# Designing a minibinder against a Paenibacillus TetR-type regulator

The most distinctive residue of this site was a phenylalanine on a target helix, around which the starting binder gathered side chains from its second and third helices. The target was a Paenibacillus transcriptional regulator containing a Proteobacteria-type TetR C-terminal domain, and the sequence used may cover only one domain.

Target sequence: MLLAVVEETSRAVLDMIKQGISDYLWEFEDLEQALVLFCEQFVASANGSSDYSALIRLVTMEAANLPASFLEKLDNATEEGIIRRFTEFGQNGLLDVPDPVMATKHFAALTFLLVFDQPIKAGNLEEEQTKRIISEGVRVFLCAYGKRTVQNENQLSN

Starting 84-residue minibinder: SLSFLYELKDALQEVLDSGDDDDDSIEALEELERALQKIIDSGNANLNFKLFFFFKYYLRAFRKIGPDHPAMQEVSRIMADYFQ

Here is the predicted structure of the unmutated complex.
């Protein structure tokens, strides 16, 4: 029953993502810091997780026996939790997200994708560069999707 | 411990150098090779996180090319051996 084992392992990875959302994106004082910590902890957790390693192994062993729809769903699984949370942020007025699916794709591109694209760097500076990439990506994201302050249009003096 | 990455690269490059595949297969394999090269260039930094991204490219290539393509079989074997 190898499909069932792949499905159970996939659920474990999804639960880890849900835990990160619960740990960082439910209760916070500063949305920018919360998003930064979520990304940093996600990268750190992925690097230390045997569940990611087990999932990769099981799917590469069994990909020919898995339905194409399952492989597509697995490919998209990490975004689903974030999409749901960003939808809630829009409903709660924390973000301006008319399209939470697209906002999630932009968020991932500005953070996780750029961490993946990180060029070769000198030894111990890499963790600092990862943190800088994430921090800058979150700032750009919030420039586009963050709620403007309620300081209003009356403060137009430069 | 990074020897499997070079093993993967050799497998992909050998198939790409053969020139025998159709255009869609070549494009998918080149995308996968580019993702692999980025991981090789970064060394051990965030390796498992980067392998998760590589795995997404692997899934896309597998869906386009299929299980019977020699490159997909060899990549799948190397990855399964590393992660066991």
């Amino acid at each position: 029953m190898l499909l069932a084992v792949v499905e159970e392992t996939s659920r474990a990875v999804l639960d880890m993502i849900k835990q990160g959302i619960s740990d960082y994106l439910w209760e916070f004082e500063d949305l920018e810091q919360a998003l930064v910590l979520f990304c940093e902890q996600f990268v750190a957790s992925a690097n230390g997780s045997s569940d990611y390693s087990a999932l990769i192994r099981l799917v590469t062993m069994e990909a020919a026996n898995l339905p194409a729809s399952f492989l597509e769903k697995l490919d998209n699984a990490t975004e689903e939790g974030i999409i749901r949370r960003f939808t809630e942020f829009g409903q709660n007025g924390l973000l301006d997200v008319p399209d939470p699916v697209m906002a999630t794709k932009h968020f991932a591109a500005l953070t996780f994708l750029l961490v993946f694209d990180q060029p070769i760097k000198a030894g111990n500076l890499e963790e600092e560069q990862t943190k800088r990439i994430i921090s800058e990506g979150v700032r750009v994201f919030l420039c586009a999707y963050g709620k403007r302050t309620v300081q209003n249009e009356n403060q137009l003096s430069n | 411990s990074l020897s499997f990455l070079y093993e993967l690269k050799d497998a992909l490059q050998e198939v790409l150098d053969s020139g025998d595949d159709d255009d869609d297969s070549i494009e998918a394999l080149e995308e996968l090779e580019r993702a692999l090269q980025k991981i090789i260039d970064s060394g051990n930094a965030n390796l498992n996180f980067k392998l998760f991204f590589f795995f997404k490219y692997y899934l896309r290539a597998f869906r386009k090319i299929g299980p019977d393509h020699p490159a997909m079989q060899e990549v799948s074997r190397i990855m399964a051996d590393y992660f066991q």

That phenylalanine, target F116, lay against binder A35, I39, K50, F53 and Y57. Binder helix 3 supplied most of the wider interface, while helix 4 met the target stretch from S53 to M61. Each variant carried one replacement and was compared with the incumbent, the best design up to that point. All structures and changes in binding described here were computed predictions, not measurements.

## F55G

F55G, in binder helix 3, ranked better. The phenylalanine had rested against target I56, V59, T60 and L74, whereas glycine only grazed V59 and T60. Binder L51 now reached target I56, binder F52 exchanged target T78 for L55, and binder N48 gained a hydrogen bond to target S53.

In return, binder F53 lost target F112, and binder K56 lost its hydrogen bond to the target D75 backbone. Glycine usually destabilizes a helix, but removing the bulky ring may have let its neighbours settle more favorably. G55 was carried forward.

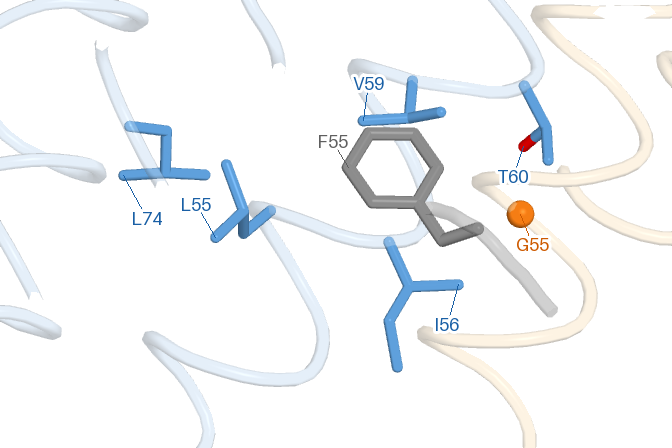
F55G near target L55, I56, V59, T60 and L74, with the old side chain gray, the new residue orange and target residues blue. Each close-up shows one of several predicted models, with close polar atoms joined by dashes; the text follows the consensus of the predictions, so the two can differ.

## N48R

Replacing N48 in binder helix 3 with arginine gave a large predicted loss. Like the asparagine, arginine lay against target N47 and hydrogen-bonded to both N47 and S53, so the contacts did not explain the result. A long, charged side chain may have been costly to accommodate there.

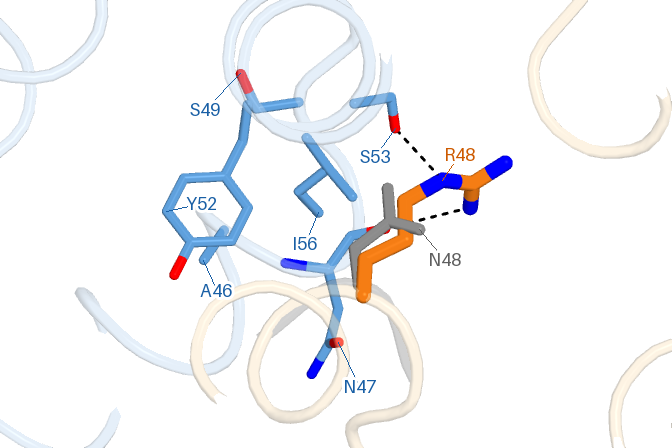
N48R among target A46, N47, S49, Y52, S53 and I56.

## F53I

The helix 3 replacement F53I left the ranking essentially unchanged and was not kept. Phenylalanine had touched target L113 and F116, while the smaller, branched isoleucine reached only F116. In this background, the L113 contact appeared dispensable.

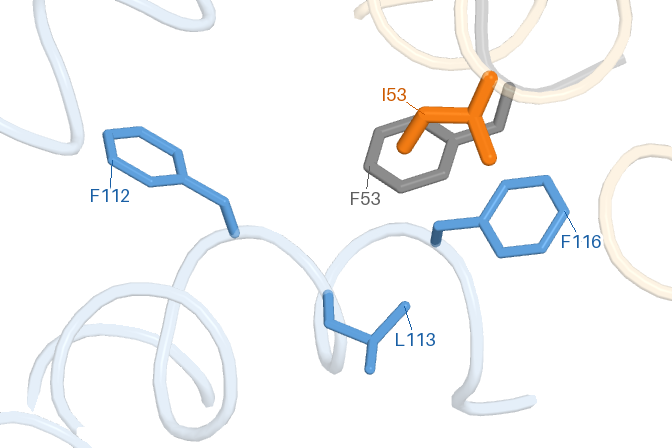
F53I beside target F112, L113 and F116.

## S42N

With S42N in binder helix 2, the variant ranked far worse. Serine had made only marginal contact with target E126, and asparagine instead hydrogen-bonded to the backbone of target loop residue Q118. A polar group must shed water to form such a bond, and that cost, or the extra bulk, may have outweighed the benefit.

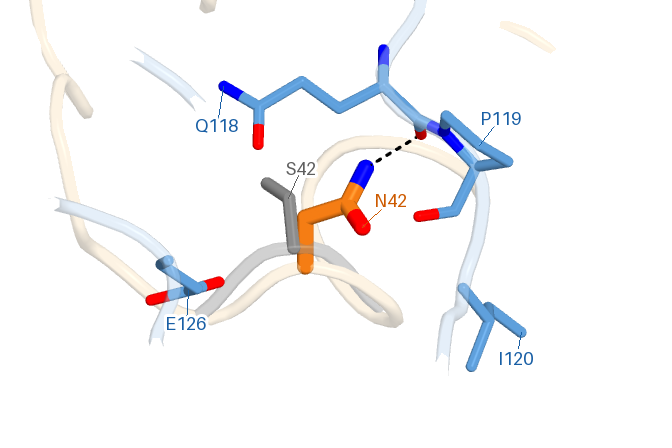
S42N with target Q118, P119, I120 and E126.

## I39V

A predicted gain came from I39V in binder helix 2. Isoleucine had pressed against target F116, and valine, one carbon smaller, only skimmed it. Reduced contact alone did not explain the improvement, though the trim may have given F116 more room among the surrounding binder side chains. The incumbent now carried G55 and V39.

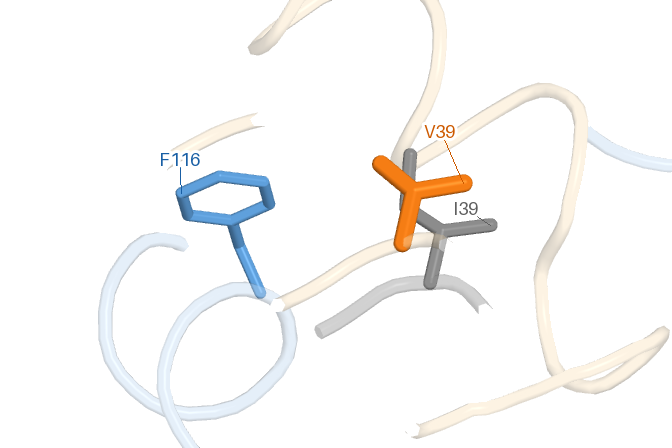
I39V next to target F116.

## R63I

R63I, in binder helix 3, ranked far worse. Arginine had hydrogen-bonded to the target loop backbone at L66 and P67 and leaned against A68. The variant could not be placed reliably on the target, leaving its contacts unknown. Isoleucine has neither arginine's reach nor its side-chain hydrogen-bond donors, which plausibly mattered beside exposed backbone carbonyls.

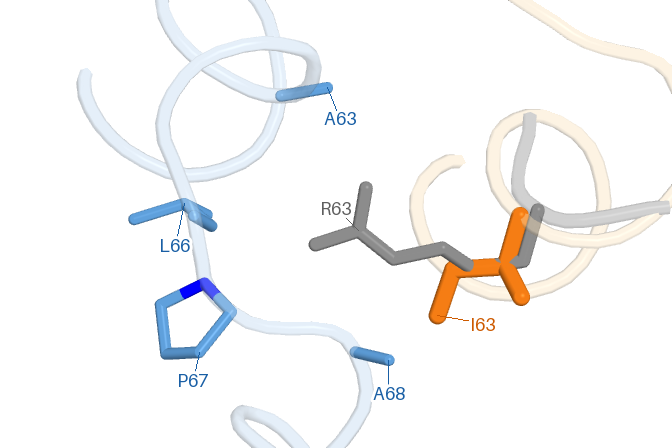
R63I laid onto the earlier design's pose, near target A63, L66, P67 and A68.

## F83H

Histidine in place of F83, in binder helix 4, produced a predicted loss. The phenyl ring had covered target S53, I56 and R57, but the more polar histidine only brushed R57. Binder N48 also lost its hold on target S53 and I56. New contacts from binder F49 to target F116 and binder Y82 to target R57 apparently did not compensate.

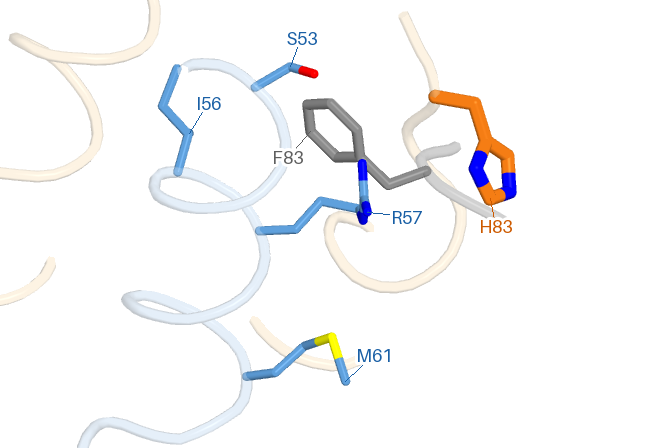
F83H facing target S53, I56, R57 and M61.

## N48R in the V39 background

Made on the incumbent containing V39, N48R again ranked far worse. Here the asparagine had nestled against target N47 and I56, hydrogen-bonding to S53 and, through its own backbone, to N47. This time no dependable arrangement emerged for the arginine variant, consistent with a site suited to a compact polar residue.

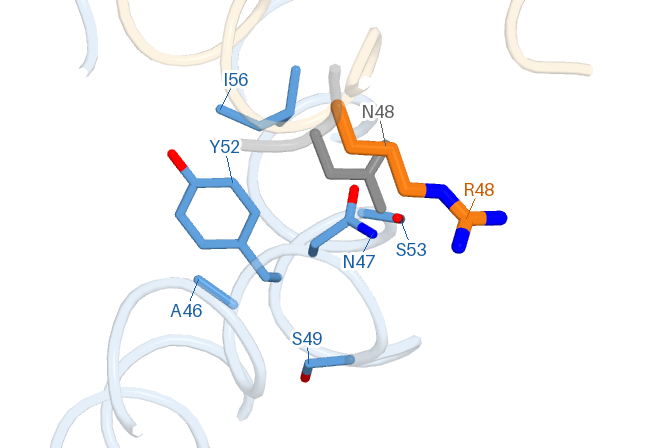
N48R with target N47, Y52, S53, I56 and their neighbours.

## F83D

F83D ranked about level with the incumbent and was not adopted. Aspartate gave up the ring's packing against target S53, I56 and R57 for a hydrogen bond to S53 and a salt bridge with R57. As with histidine, binder Y82 reached target R57 and binder N48 lost target S53 and I56, although N48 now touched target Y52. Pairing with the target arginine may have supplied the compensation that histidine lacked.

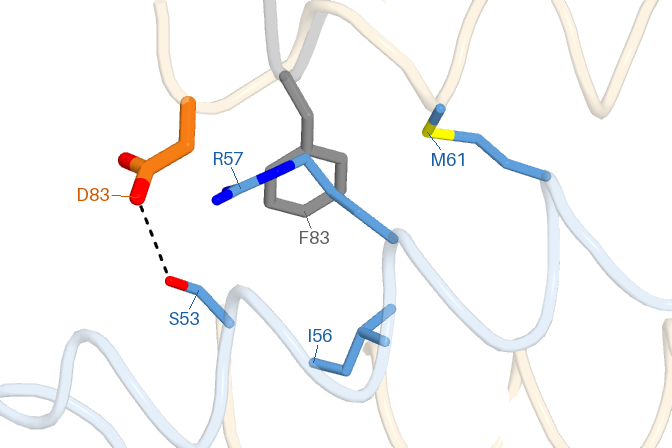
F83D alongside target S53, I56, R57 and M61.

## R63H

The R63H variant ranked worse. Histidine retained arginine's contact with target A68 and its bond to the L66 backbone. It also bonded to the target A63 backbone, while merely resting against P67.

Among other shifts, binder N48 and F52 lost target I56 and binder K38 lost its packing against target D117, although binder N48 and F49 made new contacts. The shorter side chain may have reached the loop at the expense of the fit elsewhere. Its ability to hydrogen-bond could explain why it cost less than isoleucine.

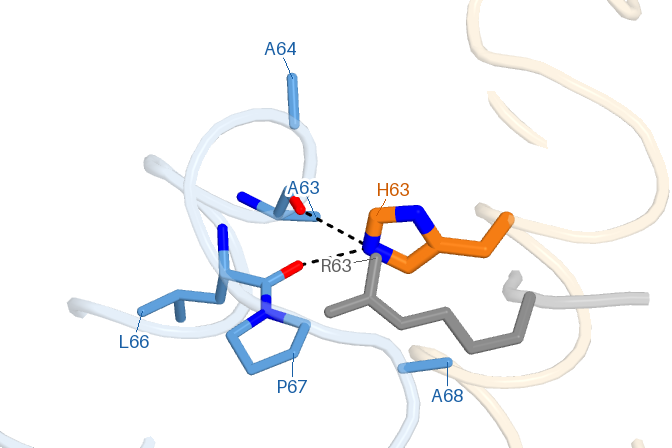
R63H near target A63, A64, L66, P67 and A68.

## L51F

A large predicted loss followed L51F in binder helix 3. Leucine had sat against target I56, a contact that appeared with F55G. The variant yielded no trustworthy model of the complex, so crowding by the larger, rigid ring was only a possible explanation.

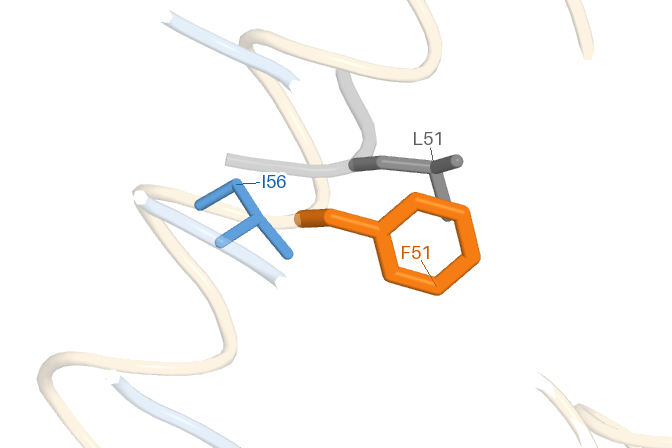
L51F beside target I56.

## N48H

N48H ranked far worse than the incumbent. Its position on the target was too uncertain to show what became of asparagine's contacts with target N47, S53 and I56. Together with the arginine variants, it suggested that hydrogen-bonding ability was insufficient here without the small amide's size and shape.

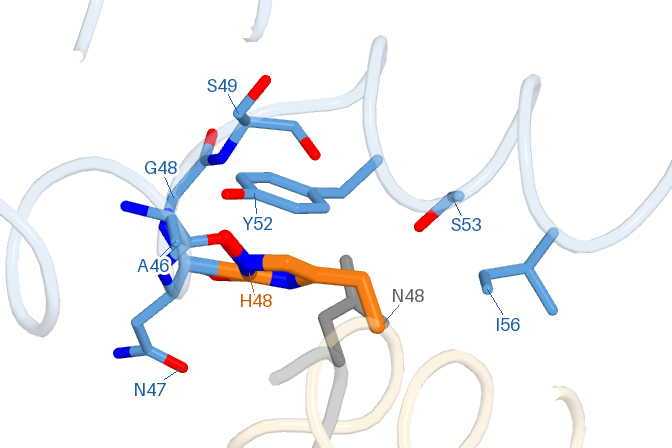
N48H amid target N47, G48, S53, I56 and nearby residues.

## F53I in the V39 background

On this incumbent, F53I brought a large predicted loss. As before, isoleucine kept target F116 and lost L113, and this time binder F49 also reached F116. Those contacts did not explain the different outcome. Only I39V separated the two backgrounds, so shrinking both binder residues 39 and 53 may have left target F116 too loosely enclosed.

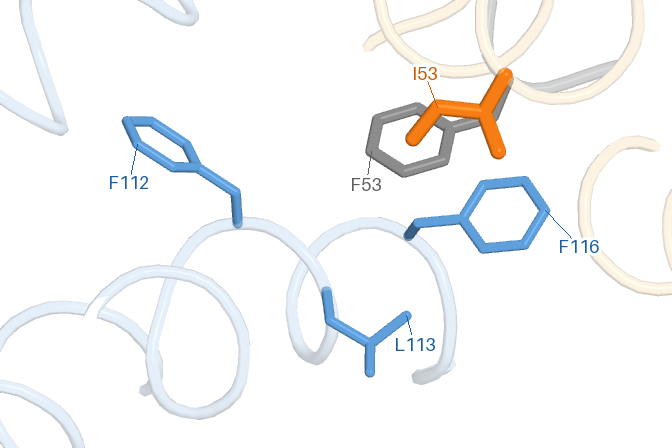
F53I with target F112, L113 and F116.

## K50Y

Putting tyrosine at K50 in binder helix 3 made the design rank far worse. Lysine had lain along target F116. Tyrosine preserved that contact, reached target I120 and hydrogen-bonded to the target V115 backbone, while binder F49 gained F116. The richer contacts did not account for the loss, though lysine's charge or flexibility may have mattered.

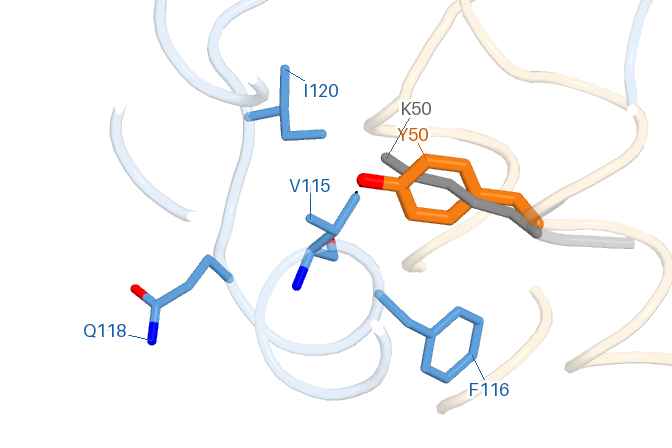
K50Y among target V115, F116, Q118 and I120.

## A45P

For A45P, in the binder loop between helices 2 and 3, the predicted loss was large. Alanine had tucked against target I120 and E126, and the proline variant had no reliable placement. Proline restricts the backbone and removes its amide hydrogen, so it may have distorted the loop leading into binder N46, N48 and F49.

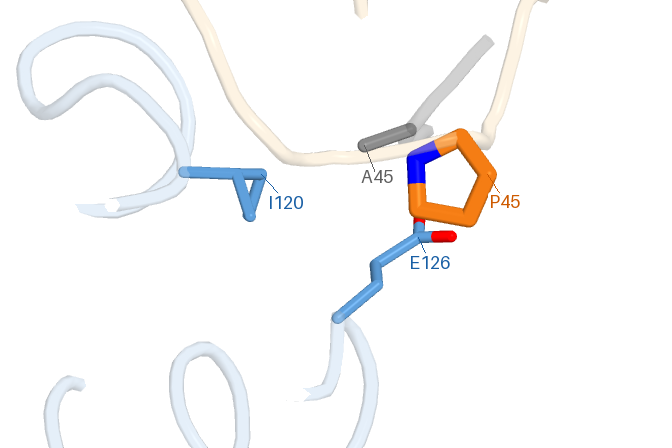
A45P laid onto the earlier design's pose, beside target I120 and E126.

## N44G

N44G, in the same binder loop, ranked better and was kept. Asparagine had only glanced off target E126, and glycine made no persistent target contact. Binder F49 gained target F116, while binder L47 lost a backbone hydrogen bond to target N47. The benefit was probably indirect, perhaps because glycine allowed a more relaxed turn.

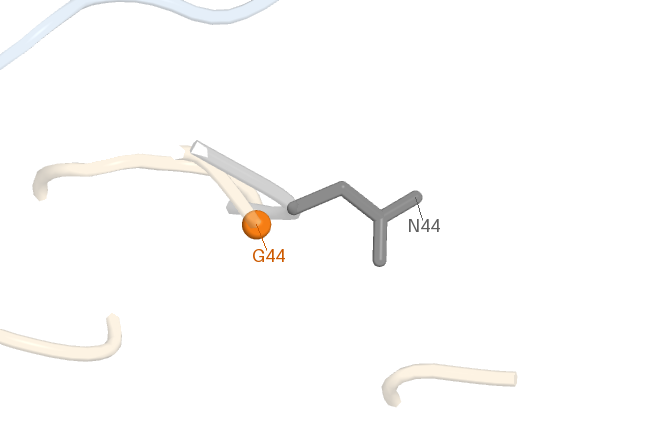
N44G, with no target residue close enough to be drawn.

## The design with F55G, I39V and N44G

The best design overall combined these three replacements. It ranked far better than the start, and its interface was predicted with confidence.

Final sequence: SLSFLYELKDALQEVLDSGDDDDDSIEALEELERALQKVIDSGGANLNFKLFFFGKYYLRAFRKIGPDHPAMQEVSRIMADYFQ

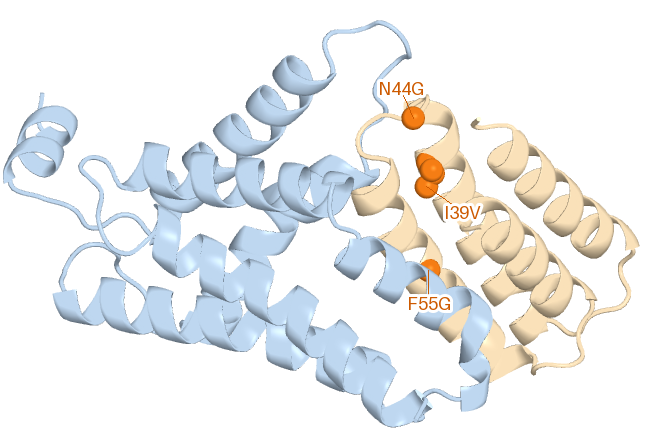
The whole final complex, with the target pale blue, the binder pale orange and side chains that differ from the start as orange spheres.

## What this target wants from a binder

The predictions favored a hydrophobic face on binder helix 3. Binder F49 sat among target F42, V43, A46, F112, V115 and F116, and binder F52 met target Y52, L55, I56 and L74, although neither position was varied. Leucine was preferred at binder position 51, as were lysine at 50 and, once V39 was present, phenylalanine at 53.

Around that face, the favored binder residues were a compact asparagine at 48 for target N47 and S53, and a long hydrogen-bond donor, arginine, at 63 for the target loop backbone. Binder position 83 accepted either phenylalanine or aspartate opposite target R57, but histidine ranked worse. Salt bridges from binder K38 to target D117 and binder K56 to target D75 were present in the final model but went untested.

Every predicted gain came from a smaller binder residue: glycine at 55 and 44, and valine at 39. The predictions argued against the bulkier replacements tried at 42, 48, 50 and 51, proline at 45, and shortening R63, even where the newcomer offered a new hydrogen bond.